# Swap by swap: a nanobody against a Spirosoma DUF7674 protein

The target is a DUF7674 domain-containing protein from Spirosoma: MRTTIDQTNLRQLLAEQIPEAAATFKALPGGTSVFVTLHKLCEVTSVLAHQNRFRAVKHCLLAAEDLLLHAEPRISNAVCSVYVFQLSRLLDKRDARAEVIHYLLPKALRAEYRRQITSCLP

The starting binder is a nanobody (VHH): QVQLQESGGGLVQPGGSLRLSCAASGFISSDILLRWYRQAPGEEREFVAFIIESLGAINYADSVKGRFTISRDNGKNTLYLQMNSLKPEDTAVYFCVAGGPGGGDSWGQGTQVTVSS

Here is the predicted structure of the unmutated complex.
């Protein structure tokens, strides 16, 4: 059976795709919204980058890419409006960690980031 | 914490080459973010290149792309910077930097590179 990514399996999928943060996602309270969950994913990404754990950062980015491409519209929209939006603050810094994350961005996330920075002001 | 020591700097004519080495005091995992930075007199430190071996991630500042090559040798715990087609604007103290798995950075003391006729 093909499993569609929706709110009912989002936390489990993130825990499986990001072993380094599995406990964090499993610990989210029942009923945690898609928006809060993706905000947590961005927080996890940021903490791991600050700790120089870039293999784990790549896992986070790939998980977000998978959600953007394959999850139900509510979740994929939240990847854009929550995850990429918040991640852009990290990406806009002028430091080595930002450079590494820029390098690691998968294709769809990179396109969305570029869309957001080019449409920020009319 | 790992201790880092750069070597291989010196005086070279424009168009010449140098190879910088950075020796670490102990094992450096293939997951560690290793970098070269440089600082010219009166300037702020400038990113030159990074490598994360386990990810195959290598990148360069635009000003050195195509001329410099970063590499590492896990067997010797050594980071390298091969510098070709050197220009006077490459004159600086070059630092190697290692980012540990818990955060925080270890910096070497630097090696002087001077490109002058």
């Amino acid at each position: 059976m093909r499993t569609t990514i929706d709110q009912t399996n989002l936390r489990q999928l993130l825990a499986e795709q990001i072993p380094e943060a599995a406990a964090t996602f499993k610990a989210l309270p029942g009923g945690t919204s898609v928006f809060v969950t993706l905000h947590k994913l961005c927080e996890v990404t940021s903490v791991l980058a600050h700790q120089n754990r870039f293999r784990a950062v790549k896992h986070c980015l790939l998980a977000a890419e998978d959600l953007l491409l394959h999850a139900e519209p509510r979740i994929s929209n939240a990847v854009c409006s929550v995850y990429v939006f918040q991640l852009s603050r990290l990406l806009d810094k002028r430091d080595a960690r930002a450079e590494v994350i820029h390098y690691l961005l998968p294709k769809a996330l990179r396109a969305e980031y570029r869309r957001q920075i080019t449409s920020c002001l009319p | 914490q790992v201790q880092l020591q750069e070597s291989g700097g010196g005086l070279v004519q424009p168009g010449g080459s140098l190879r910088l080495s950075c020796a670490a005091s102990g094992f450096i995992s293939s997951d560690i973010l290793l970098r070269w930075y440089r600082q010219a007199p009166g300037e702020e430190r400038e990113f030159v290149a990074f490598i994360i071996e386990s990810l195959g991630a290598i990148n360069y500042a635009d000003s050195v792309k195509g001329r410099f090559t970063i590499s590492r040798d896990n067997g010797k715990n050594t980071l390298y910077l091969q510098m070709n087609s050197l220009k006077p604007e490459d004159t600086a103290v070059y630092f190697c930097v290692a980012g540990g798995p818990g955060g925080g950075d270890s910096w070497g003391q630097g090696t002087q590179v001077t490109v002058s006729s």

The site on the target comprises helical residues Q51, F54, R55, K58, A96, R97, E99, V100, Y103 and L104, plus loop residues N52, R53 and D95. Numbering runs sequentially along each chain, without an antibody scheme.

All structures and outcomes here are computed predictions, and real binding may differ. Each trial swaps residues in the nanobody's binding loops (CDR1, CDR2 and CDR3) and is judged against the baseline, the best design so far.

## 1. What do I52E and S54A do?

Result: The modelled interaction gets much weaker, and the baseline stays.

In CDR2, I52 rests against target F54, and binder S54 hydrogen-bonds to target R55. The variant cannot be placed reliably. Putting a charge beside an aromatic ring may be costly, as may removing the serine hydroxyl.

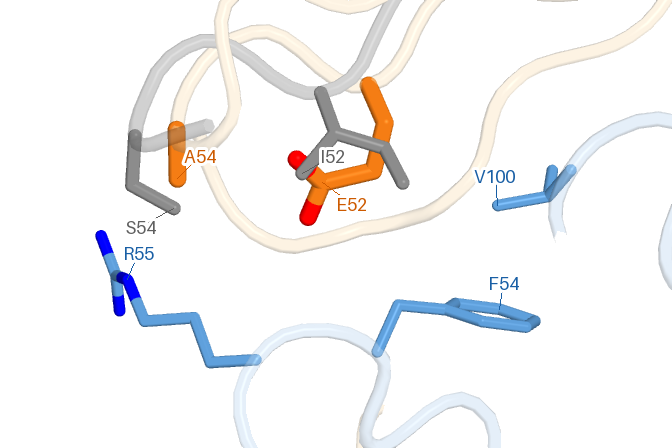
I52E and S54A near target F54, R55 and V100, with old side chains gray, new ones orange and target residues blue. Here and below, any dashes link polar atoms that lie close in one sampled model; the discussion ignores those that don't recur across predictions.

## 2. What about F50V, I52L and N59V?

Result: These swaps are expected to hurt badly and are dropped.

Binder F50 lies against target E99, V100 and Y103, while binder I52 and N59 meet target F54 and Y103, respectively. Afterward, no dependable binding arrangement emerges. Valine probably cannot cover the surface that phenylalanine does, though any of the swaps could contribute.

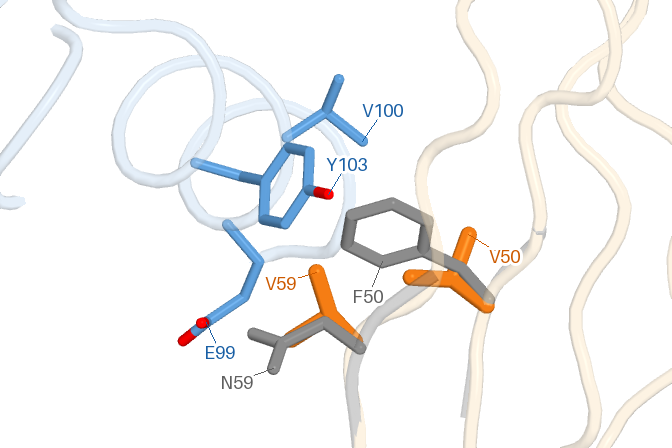
N59V and F50V, overlaid on the earlier design's pose, with target E99, V100 and Y103.

## 3. How do S54D and G99S fare?

Result: The modelled interaction gets stronger, and both swaps enter the baseline.

Where S54 offers a hydrogen bond to target R55, D54 makes a salt bridge and a backbone hydrogen bond. Its negative charge suits the positive arginine. In CDR3, S99 sits against target N52, which glycine only grazes. Either change could explain the gain.

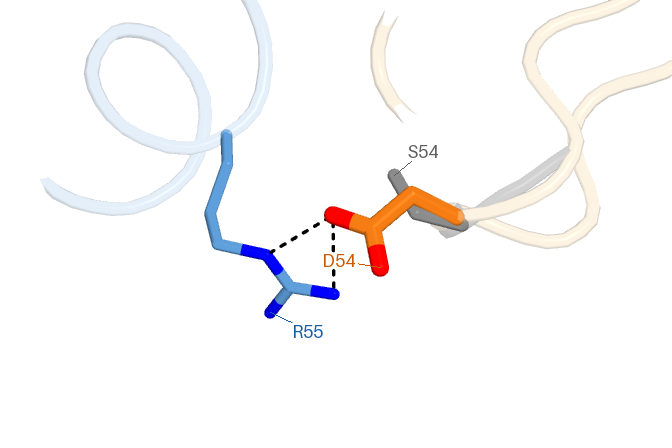
S54D beside target R55.

## 4. What happens with L33P and I52A?

Result: The pair is expected to hurt greatly, so the baseline holds.

L33 in CDR1 and I52 in CDR2 both contact the target's hydrophobic F54 and V100. The variant has no trustworthy placement. Alanine may leave a gap over this patch, and proline may distort the backbone.

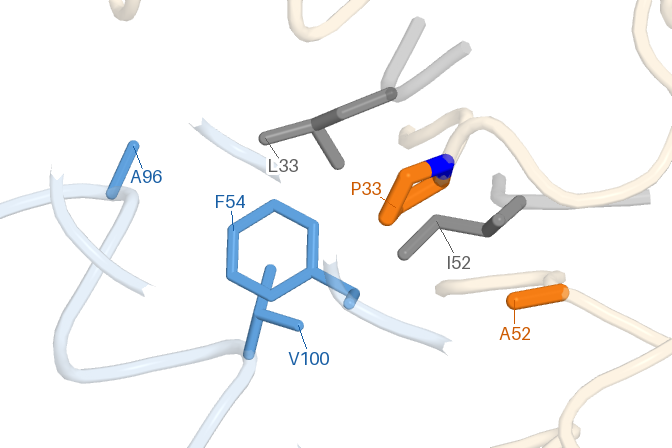
L33P and I52A with target F54, A96 and V100.

## 5. What do A57S and G102A change?

Result: The modelled interaction weakens sharply, and neither swap is kept.

Binder A57 sits against target Y103, and binder G102 brushes target Q51. Small as the swaps are, the predicted docking becomes uncertain. A hydroxyl may fit poorly against the ring, or alanine may restrict CDR3's shape.

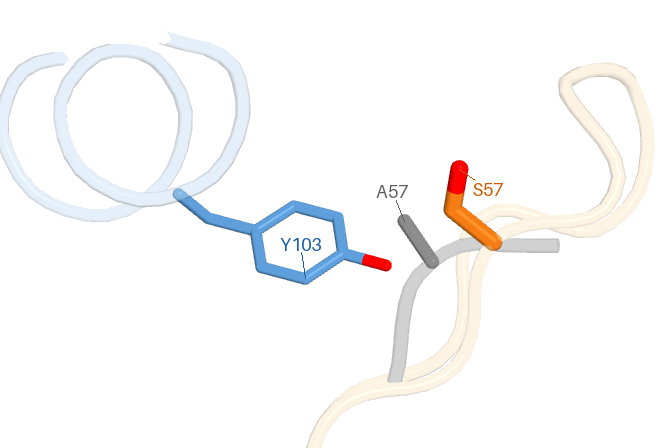
A57S beside target Y103.

## 6. How about N59T and D105G?

Result: Together they are expected to hurt severely and are set aside.

In the baseline, N59 meets target Y103, and binder D105 forms a salt bridge with target R97. Glycine cannot make that bridge, and branched threonine may sit differently against tyrosine. The variant's position is too uncertain to confirm either explanation.

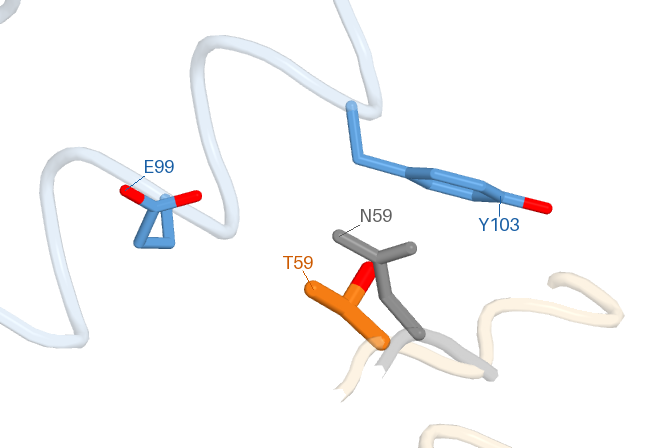
N59T with target E99 and Y103.

## 7. What follows from I52V and G104S?

Result: A much weaker modelled interaction leaves the baseline unchanged.

Valine is just one carbon smaller than isoleucine, yet V52 loses steady contact with target F54 and V100, suggesting that reach matters here. Binder position 104 skims target N52 before and after. Binder D105 also loses its bridge to target R97.

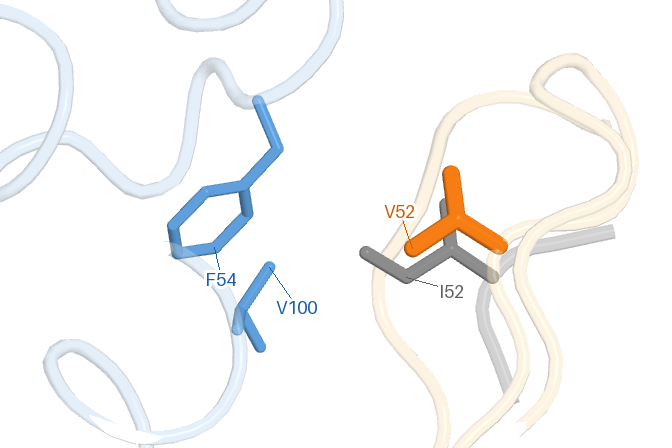
I52V with target F54 and V100.

## 8. What do D54V and I58N do?

Result: They are expected to hurt, and both are discarded.

V54 still leans against target R55, but without aspartate's salt bridge or the backbone hydrogen bond, a plausible cause of the decline. Binder position 58 stays marginal to target Y103. The bridge from binder D105 to target R97 disappears too.

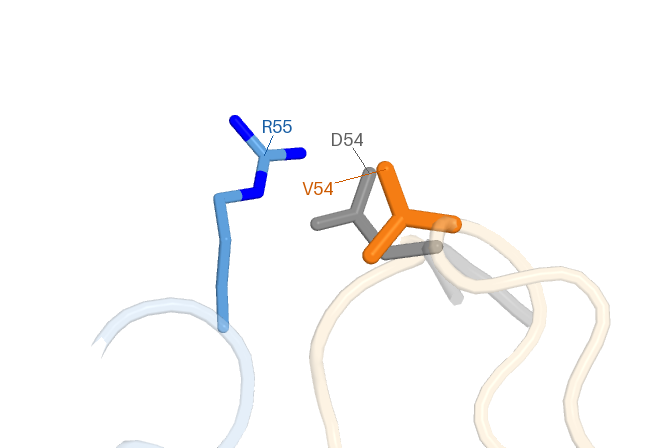
D54V beside target R55.

## 9. How do I32N and G100Q fare?

Result: They are expected to help, and both join the baseline.

Neither I32 nor N32 contacts the target steadily. Binder position 100 trades its backbone hydrogen bond to target N52 for light contact with target Q51 and N52, while binder G103 gains a backbone bond to that asparagine. These contacts do not clearly explain the improvement.

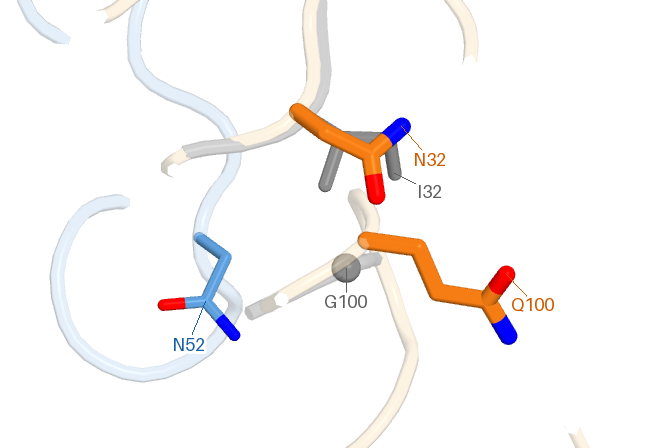
G100Q and I32N, shown with target N52.

## 10. What about R35M and G102N?

Result: The modelled interaction strengthens, making this the new baseline.

Binder R35 contacts target A96 but puts a positive charge near target R97. Neutral methionine keeps the contact and plausibly relieves the repulsion. Binder N102 retains glycine's backbone-to-backbone hydrogen bond with target Q51 and adds contact with target R53. Their separate contributions are unknown.

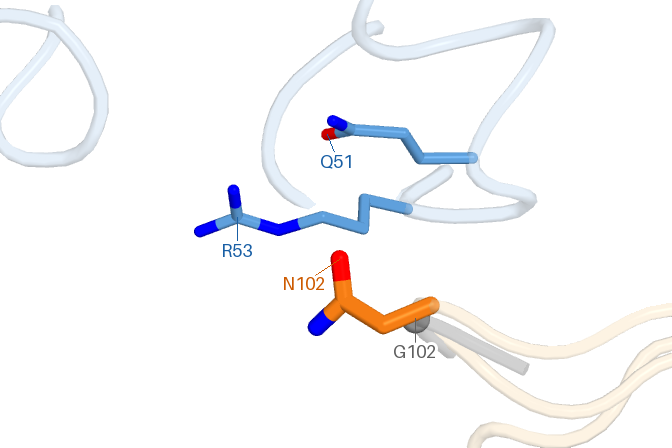
G102N with target Q51 and R53.

## 11. What happens with S99K, P101W and D105E?

Result: The modelled interaction gets far weaker, so none carries forward.

K99 keeps contact with target N52 and reaches target A96, but its charge approaches target R97, just as binder E105 loses the salt bridge there. Repulsion may contribute. W101 settles against target R53, which proline only brushes.

Elsewhere, binder Y37 gains contact with target A96. Binder I52 and L55 part from target V100 and L104, respectively, and binder G103 loses its hydrogen bond to target N52.

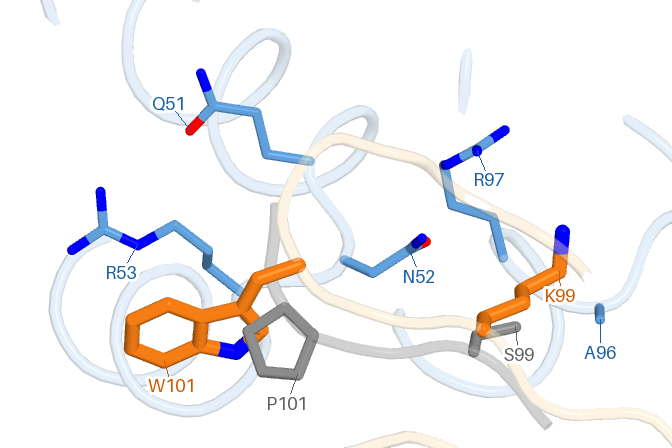
S99K and P101W with target Q51, N52, R53, A96 and R97.

## 12. What do F50A and G103N change?

Result: These swaps are expected to hurt substantially, and the baseline stands.

F50 covers target V100 and Y103, whereas alanine scarcely reaches the valine. N103 preserves glycine's backbone hydrogen bond to target N52, and binder F47 gains contact with target A96. The missing ring seems the likelier cause, although it is not tested alone.

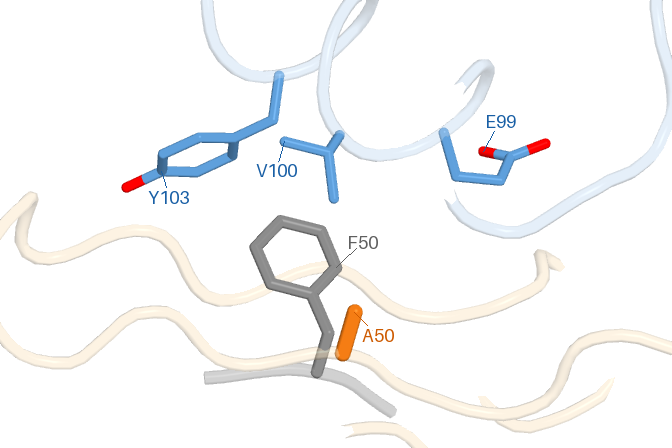
F50A with target E99, V100 and Y103.

## 13. How about L33Q and I52P?

Result: The modelled interaction is much weaker, and both swaps are dropped.

L33 and I52 share the target's F54 and V100, and without them the prediction finds no convincing fit. Polar glutamine probably suits that greasy surface poorly, while proline is shorter than isoleucine and constrains the backbone.

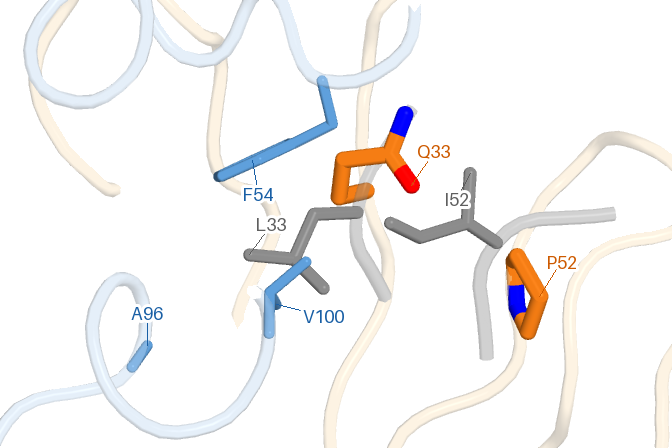
L33Q and I52P, overlaid on the earlier design's pose, with target F54, A96 and V100.

## 14. What follows from L55F and G56H?

Result: The pair is expected to hurt considerably and is not kept.

Like leucine, F55 contacts target F54, R55 and L104. Binder H56, like glycine, only grazes target Y103. The contacts leave the loss unexplained, though the added bulk might strain CDR2.

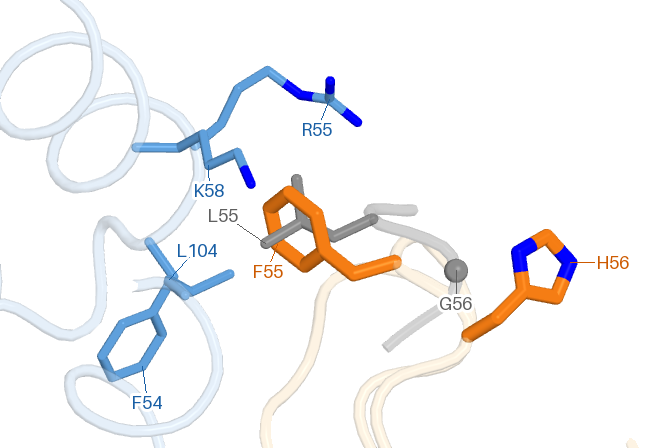
L55F and G56H with target F54, R55, K58 and L104.

## 15. What do L33G and F50L do?

Result: The modelled interaction weakens greatly, leaving the baseline in place.

G33 gives up leucine's contact with target V100 and hardly reaches target F54, while binder L50 still meets target V100 and Y103. Poorer coverage of the hydrophobic patch is a likely cost.

Binder D105 also loses its bridge to target R97. New contacts apparently cannot compensate: binder M35 reaches target V100, and binder Y37 meets target A96 and hydrogen-bonds to the backbone of target D95.

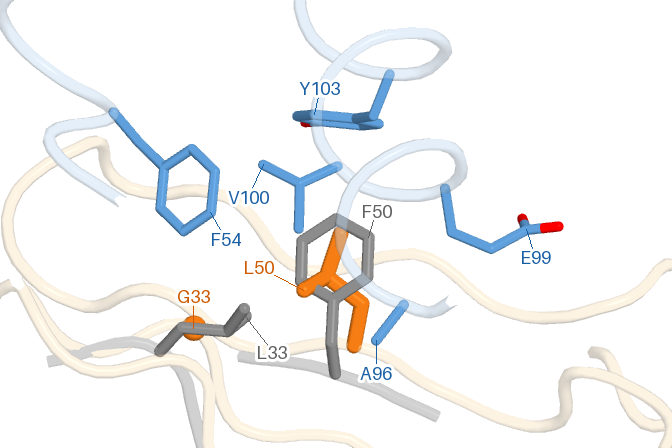
F50L and L33G with target F54, A96, E99, V100 and Y103.

## 16. How do L55V and N102H fare?

Result: They are expected to hurt badly, and neither is retained.

L55 spans target F54, R55 and L104, but the shorter valine keeps only the arginine. Binder H102 loses the backbone bond to target Q51 and the contact with target R53, merely brushing target H50. Either retreat could matter.

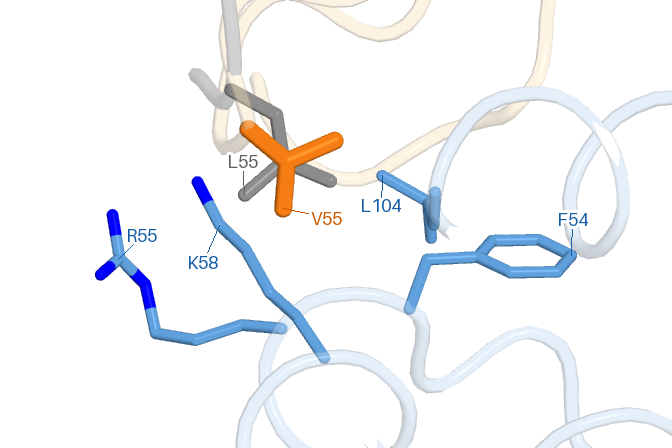
L55V with target F54, R55, K58 and L104.

## 17. What about S99Y, P101T and N102Y?

Result: The modelled interaction gets stronger, and all three enter the baseline.

Y99 keeps contact with target N52 and adds target A96, as lysine does in trial 11, but without the charge. T101 meets target R53 more fully than proline. Y102 keeps the backbone bond to target Q51, lies against target Q51 and R53, and hydrogen-bonds to the latter.

Binder M35 gains contact with target E99. Together, these gains appear to outweigh binder L55 parting from target L104 and binder D105 losing its bridge to target R97.

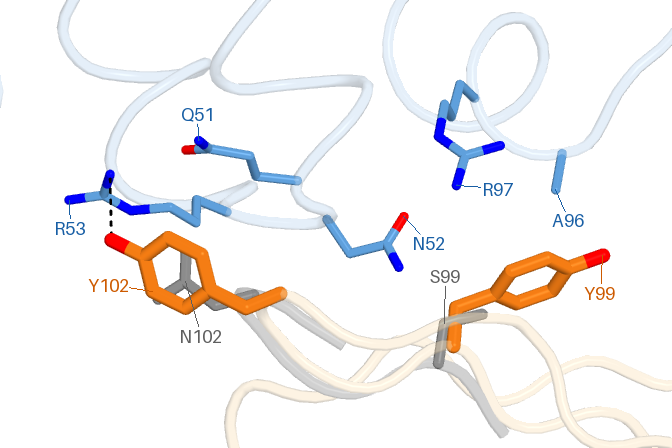
N102Y and S99Y with target Q51, N52, R53, A96 and R97.

## The resulting design

The best design carries I32N, R35M, S54D, G99Y, G100Q, P101T and G102Y. Its modelled interaction is far stronger than the starting nanobody's, and its interface is predicted with confidence.

Its sequence is: QVQLQESGGGLVQPGGSLRLSCAASGFISSDNLLMWYRQAPGEEREFVAFIIEDLGAINYADSVKGRFTISRDNGKNTLYLQMNSLKPEDTAVYFCVAYQTYGGDSWGQGTQVTVSS

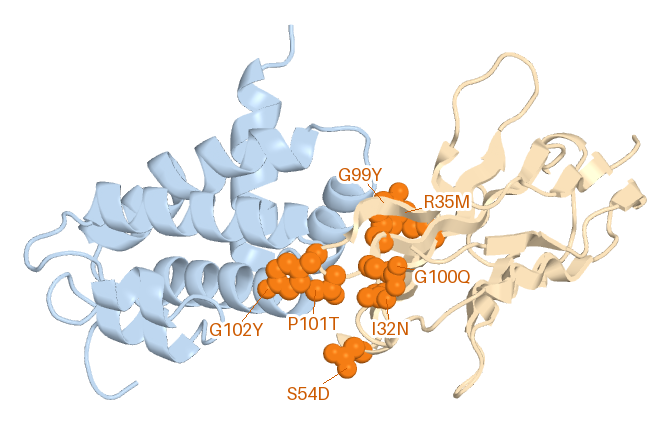
The whole final complex, with the target pale blue, the binder pale orange and side chains that differ from the start as orange spheres.

## What this target wants from a binder

The predictions favor well-fitted hydrophobic side chains over target F54, V100 and Y103. The binder supplies aliphatic L33, I52 and L55 and aromatic F50, with small A57 and polar N59 beside the target's tyrosine. Every trial that alters these positions is expected to hurt, although none changes a residue alone.

Around that core, the predictions favor aspartate at binder position 54 to pair with target R55, and neutral M35 and Y99 against target A96. In CDR3, they favor backbone hydrogen bonds to target Q51 and N52, with binder T101 and Y102 against target R53. The salt bridge from binder D105 appears dispensable when other contacts grow.

The modelled outcomes argue against shrinking the core side chains or making them polar, putting proline at binder position 33 or 52, enlarging binder positions 55 and 56 together, and placing positive charge near target R97.